# Nanobody substitutions at the interface with KmtR

The target is the HTH-type transcriptional regulator KmtR from Thiomonas sp.

Target sequence: MVAEETIELLRAMANRRRLILLSLLLDGEHNVSALQALSGHTQACVSQHLAVMRKARLVAAQRRGHSVVYRLQPQVAGAVRELLGACLAPT

Starting nanobody, numbered sequentially along the chain: QVQLVESGGGLVQAGGSLRLSCAASGSTSRVEYQGWYRQAPGKQRELVAAIMRDGRIFYADSVKGRFTLSRDNAKNTVYLQMNSLKPEDTAVYYCNVKYYLRYWGQGTQVTVSS

All structures and binding effects described here are computed estimates, and only experiments could confirm them.

## CDR2 and the helix at target Ala34

Round 1 applies F58D to the starting design, the initial baseline. The binder's Phe58, in CDR2, rests against Ser33, Ala34 and Ala37 of a target helix. The substitution is predicted to destabilize the complex severely. No reliable binding arrangement emerges, probably because a carboxylate is costly to bury against alanine methyl groups. The baseline is kept.

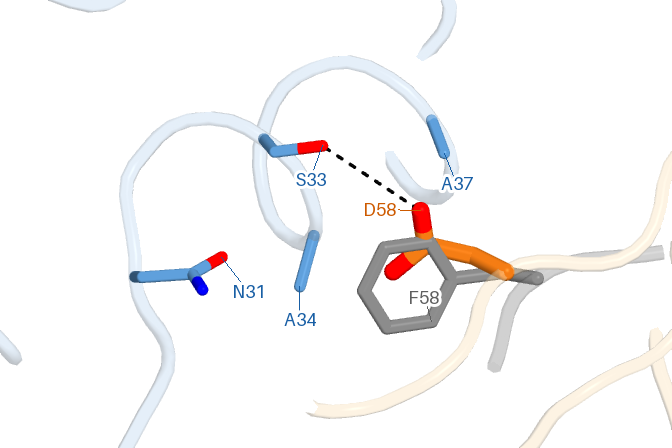
F58D beside target Asn31, Ser33, Ala34 and Ala37, with the old side chain in gray, the new one in orange and target residues in blue. These views use one predicted model apiece and draw its polar contacts as dashes; the description keeps to bonds found in a majority of the models.

## CDR1, CDR3 and the surface around target Asp27

Round 2 tests Y99T in CDR3, where Tyr99 has no persistent contact with the target. Predicted affinity is improved, and Y99T enters the baseline. Thr99 also stays clear of the target, so the contacts do not explain the gain.

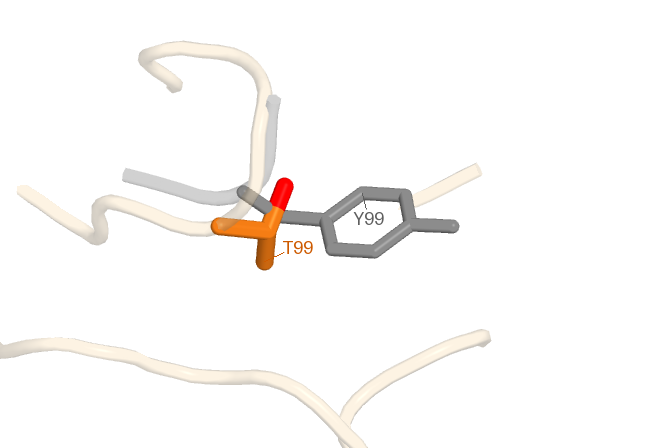
Y99T, with no target residue near enough to draw.

Round 3 combines Y100K+R102Y in CDR3. Tyr100 has no steady partner in this baseline, while Arg102 lies against target Ser23 and Asp27, hydrogen-bonding to the former and forming a salt bridge with the latter. If both substitutions are applied, binding is expected to drop sharply. The binder has no dependable placement, and the pair is discarded. Losing the salt bridge may contribute, but the two effects cannot be separated.

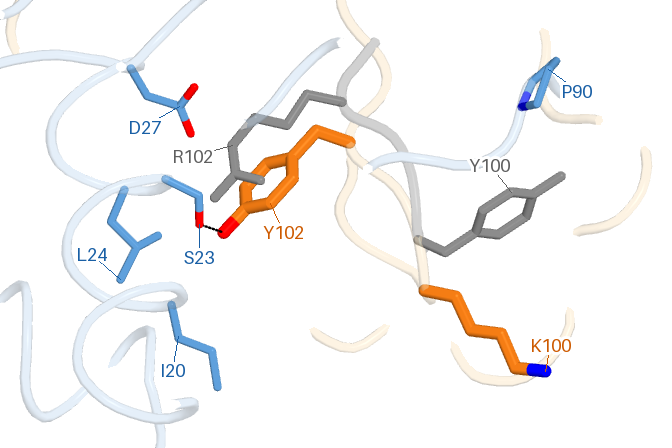
Y100K+R102Y near target Ser23, Leu24, Asp27 and Pro90.

Round 4 modifies CDR1 through R30N, at a residue with no lasting target contact. Modelled affinity holds about steady. Asn30 likewise makes no regular contact, which suggests that this side chain matters little to the interface. The baseline retains Arg30.

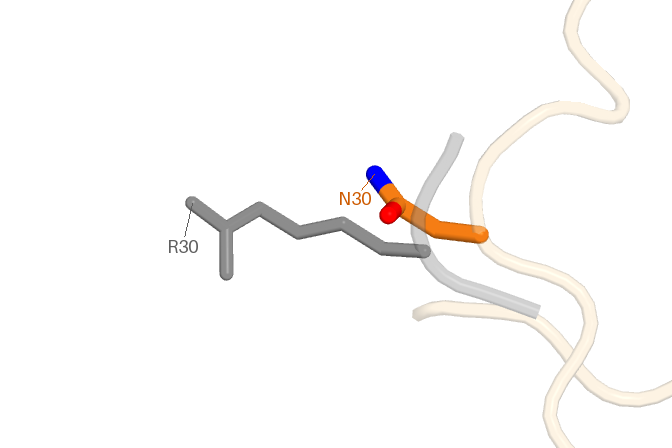
R30N, with no target residue within drawing range.

Round 5 introduces K98R in CDR3, where Lys98 does not consistently reach the target. The change seems to help predicted binding and is carried forward. Arg98 forms a hydrogen bond with target Ser23 and a salt bridge with Asp27, and the binder's Arg102 gains a hydrogen bond to the Ser23 backbone. Since the charge is unchanged, the benefit probably comes from the reach and multiple donors of the guanidinium group.

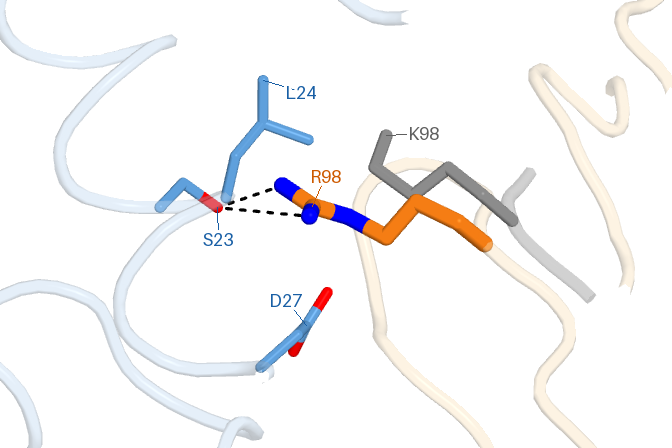
K98R beside target Ser23, Leu24 and Asp27.

Round 6 pairs Y33H+R102S. Tyr33 in CDR1 sits against target Leu24 and Leu38, and Arg102 engages the side chain and backbone of Ser23 as well as the charge of Asp27. The pair is computed to stabilize the complex and joins the baseline. His33 keeps the Leu38 contact alone, while Ser102 hydrogen-bonds to Asp27. The binder's Arg98 now lies against Ser23 and bonds to its backbone. One arginine may therefore suffice here, although neither substitution can be credited individually.

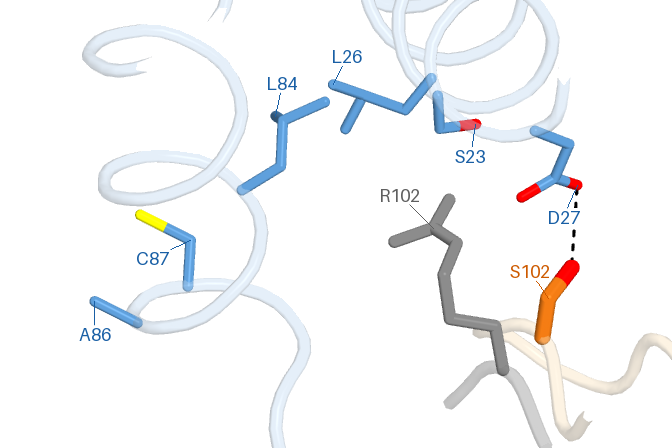
R102S near target Ser23, Leu26 and Asp27.

## The CDR3 tip and the face toward target Ala37 and Leu38

Round 7 tests L101I in CDR3, where Leu101 only grazes target Leu88, Ala89 and Pro90. Predicted affinity is essentially unaltered, and Leu101 stays. Ile101 settles against Leu88, while the binder's framework Gln44 loses contact with target Arg71. This edge of the interface appears to accept either isomer.

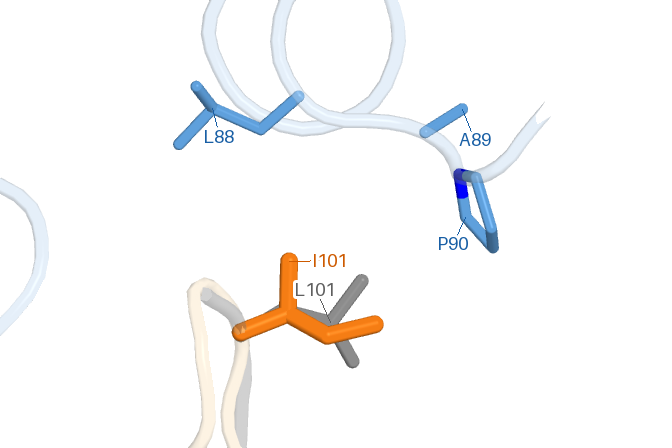
L101I beside target Leu88, Ala89 and Pro90.

Round 8 makes M52A+Y100Q. Met52 in CDR2 contacts target Ala37, and Tyr100 in the current baseline leans on target Leu88. With these substitutions, computed binding goes down, so neither is retained. Ala52 has no steady contact, Gln100 merely brushes Leu88, and the binder's Arg98 loses its bond to the Ser23 backbone. Reduced nonpolar packing is a plausible cause, but its division between the sites is unknown.

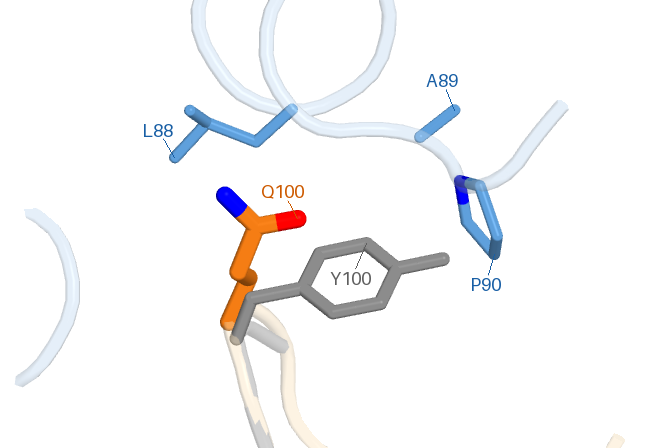
Y100Q near target Leu88, Ala89 and Pro90.

Round 9 combines H33Y+F58V+L101P. Beforehand, His33 contacts target Leu38, Phe58 covers Ser33, Ala34 and Ala37, and Leu101 skims Leu88 through Pro90. The modified binder's predicted affinity falls, and the baseline stands. Tyr33 reaches Leu24 and Leu38, Val58 meets Ala34 and Leu38, and Pro101 just touches Pro90. Elsewhere, binder Leu47 gains a backbone hydrogen bond with target Glu29, Met52 reaches Leu38, and Asp61 bonds to Asn31. These added contacts do not explain the decline; proline might restrict CDR3 unfavorably, but it is not tested alone.

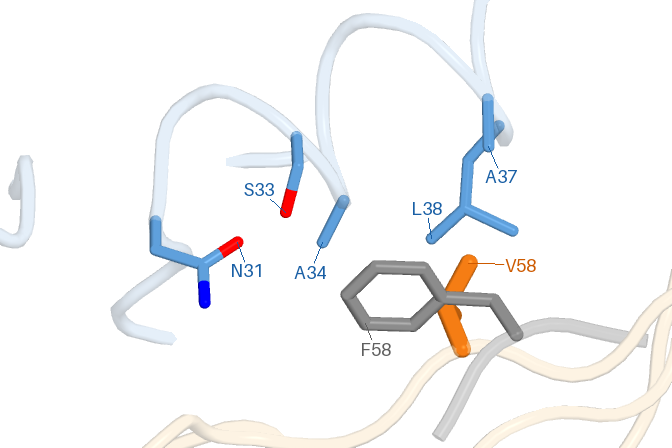
F58V near target Ser33, Ala34, Ala37 and Leu38.

Round 10 applies M52R+R98I. Met52 rests on target Ala37, while Arg98 lies against Ser23 and Leu24, hydrogen-bonds to Ser23 and pairs with Asp27. The change seems to hurt predicted binding greatly and is dropped. No convincing complex is obtained. Isoleucine cannot supply the polar interactions of Arg98, and Arg52 brings charge toward a nonpolar patch, so either could be responsible.

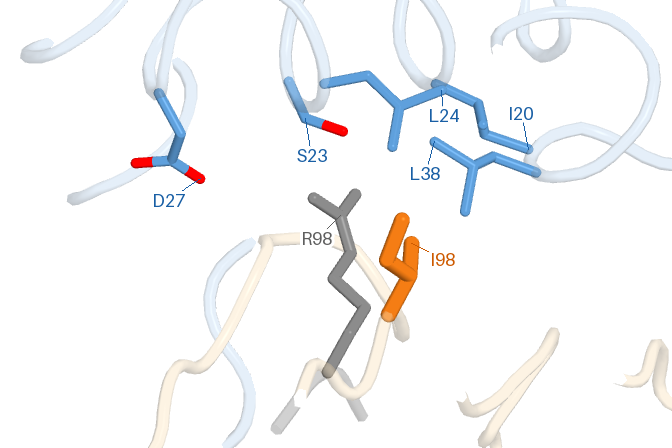
R98I near target Ser23, Leu24 and Asp27.

Round 11 tests A50L+Y100E. Ala50 in CDR2 lightly touches target Leu38, and Tyr100 contacts Leu88. The pair is predicted to destabilize the complex and is not adopted. Leu50 sits more fully against Leu38, whereas Glu100 has no stable partner. Crowding at binder position 50 or the exchange at position 100 could contribute, but the contacts do not settle which.

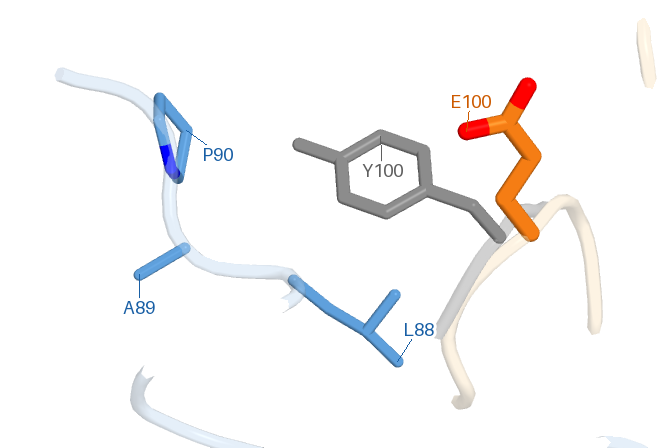
Y100E near target Leu88, Ala89 and Pro90.

Round 12 makes M52N alone, replacing the CDR2 side chain that contacts target Ala37. Modelled affinity is heavily compromised, so Met52 remains. Asn52 makes no steady contact, and hydrogen bonds disappear between binder Tyr37 and target His30 and between binder Arg98 and the Ser23 backbone. A short amide probably suits this nonpolar surface poorly, and the distant losses suggest a shift in how the binder sits.

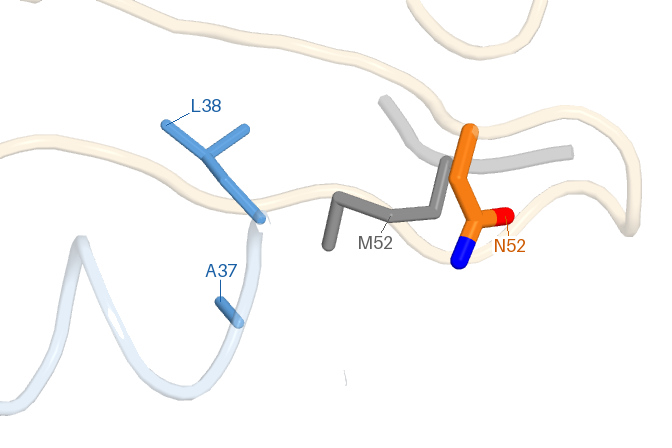
M52N beside target Ala37 and Leu38.

## CDR3 at target Ser23 and Leu88

Round 13 combines H33F+R98Q+Y100W. His33 contacts target Leu38, Arg98 engages Ser23, Leu24 and Asp27, and Tyr100 lies on Leu88. If all three are applied, predicted binding goes down steeply, leaving the baseline in place. Phe33 reaches both Leu24 and Leu38, Trp100 keeps Leu88, and binder Glu46 is no longer near the like charge of target Glu29. Gln98, however, makes only glancing contact with Leu24 and Asp27. Its missing salt bridge and hydrogen bonds are the likeliest cause.

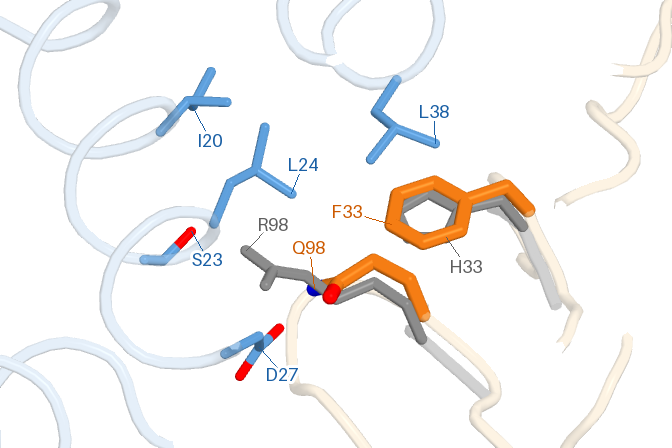
R98Q+H33F near target Ser23, Leu24, Asp27 and Leu38.

Round 14 modifies the binder through R98G alone, removing the side chain that engages target Ser23, Leu24 and Asp27. Computed affinity falls sharply, and Arg98 is kept. Gly98 has no persistent contact. Glycine may also loosen the loop, but together with the lysine, isoleucine and glutamine variants, the result points to a need for arginine's charge and geometry.

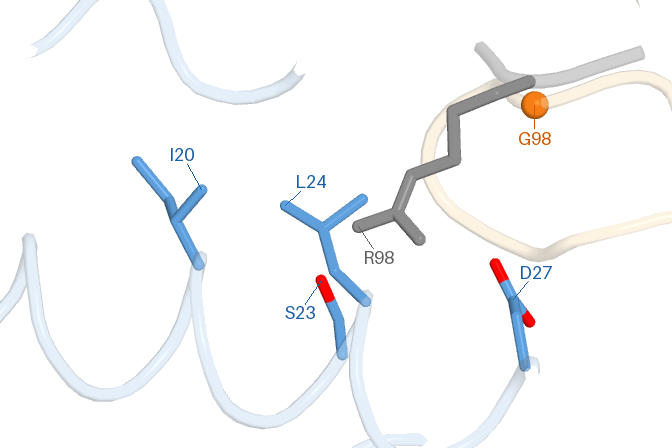
R98G near target Ile20, Ser23, Leu24 and Asp27.

Round 15 tests L101F, where Leu101 makes faint contact with target Leu88, Ala89 and Pro90. The change seems to do little to predicted binding and is not carried forward. Phe101 lies against all of these residues, while binder Arg98 loses its bond to the Ser23 backbone. As with isoleucine, closer packing at this edge appears to bring no net benefit.

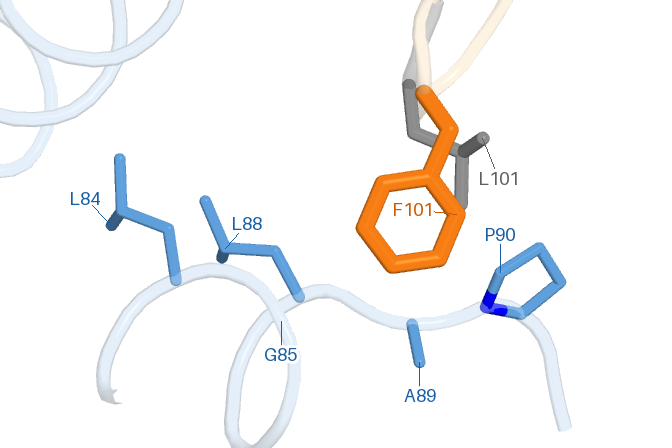
L101F beside target Leu88, Ala89 and Pro90.

## CDR2 and binder position 100

Round 16 combines M52T+F58V+Y100D. Met52 contacts target Ala37, Phe58 covers Ser33, Ala34 and Ala37, and Tyr100 rests on Leu88. The set is predicted to stabilize the complex and becomes the baseline. Thr52 grazes Ala37 and Leu38, Val58 sits on Ala34, and Asp100 has no steady contact. Binder Tyr37 gains contact with target Gly28, Ala50 closes on Leu38, and Leu47 forms a backbone hydrogen bond with Glu29. Binder Gln44 leaves target Arg71, and Arg98 loses its packing and backbone bond at Ser23. Smaller CDR2 side chains that retain methyl groups may let the framework sit closer, although no single substitution is isolated.

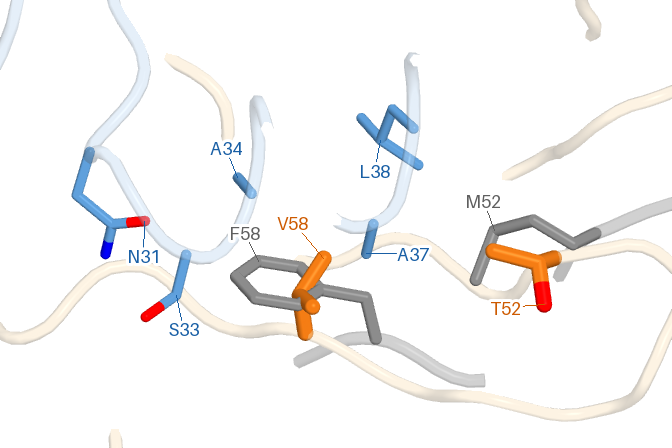
F58V+M52T near target Ser33, Ala34, Ala37 and Leu38.

## The interface as a whole

The best design overall is that of round 16, carrying Y33H+M52T+F58V+K98R+Y99T+Y100D+R102S. Its interface is modelled with confidence, and its predicted binding is far better than that of the starting nanobody.

Final sequence: QVQLVESGGGLVQAGGSLRLSCAASGSTSRVEHQGWYRQAPGKQRELVAAITRDGRIVYADSVKGRFTLSRDNAKNTVYLQMNSLKPEDTAVYYCNVRTDLSYWGQGTQVTVSS

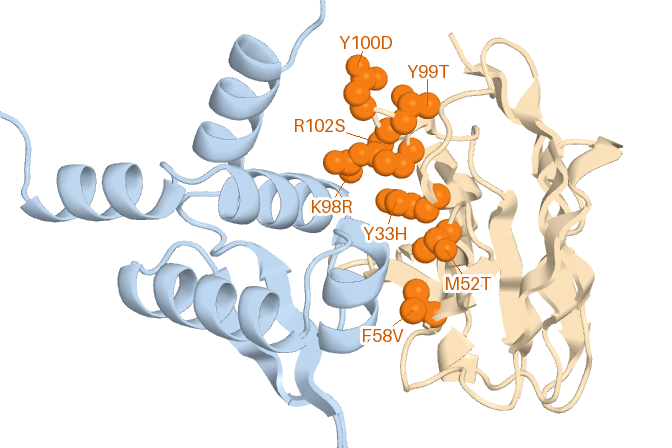
The final complex, with the target in pale blue, the binder in pale orange and side chains that differ from the start as orange spheres.

The predictions most clearly favor arginine at binder position 98, hydrogen-bonded to target Ser23 and paired with Asp27. With that arginine present, a small polar residue such as Ser102 can also serve Asp27. The framework supplies much of the remaining interface, although it is never varied. Binder Tyr37, Arg45 and Trp104 surround target Asp27, the Arg45 and Leu47 backbones bond to Glu29, and Tyr37 bonds to His30. Binder Tyr59 and Asp61 bond to target Asn31, with Asp61 also reaching Ser67.

Against target Ala34, Ala37 and Leu38, the predictions favor side chains offering some nonpolar surface. The best combination has His33, Ala50, Thr52 and Val58, with binder Arg56 also lying against Ala37. Thr99 is favored for reasons the contacts leave open, and contact from binder position 100 is dispensable in that combination. Position 30 tolerates asparagine, and position 101 accepts leucine, isoleucine or phenylalanine about equally. The predictions argue against replacing Arg98, placing aspartate at binder position 58 or asparagine at position 52, and assuming that added contacts alone make a better design.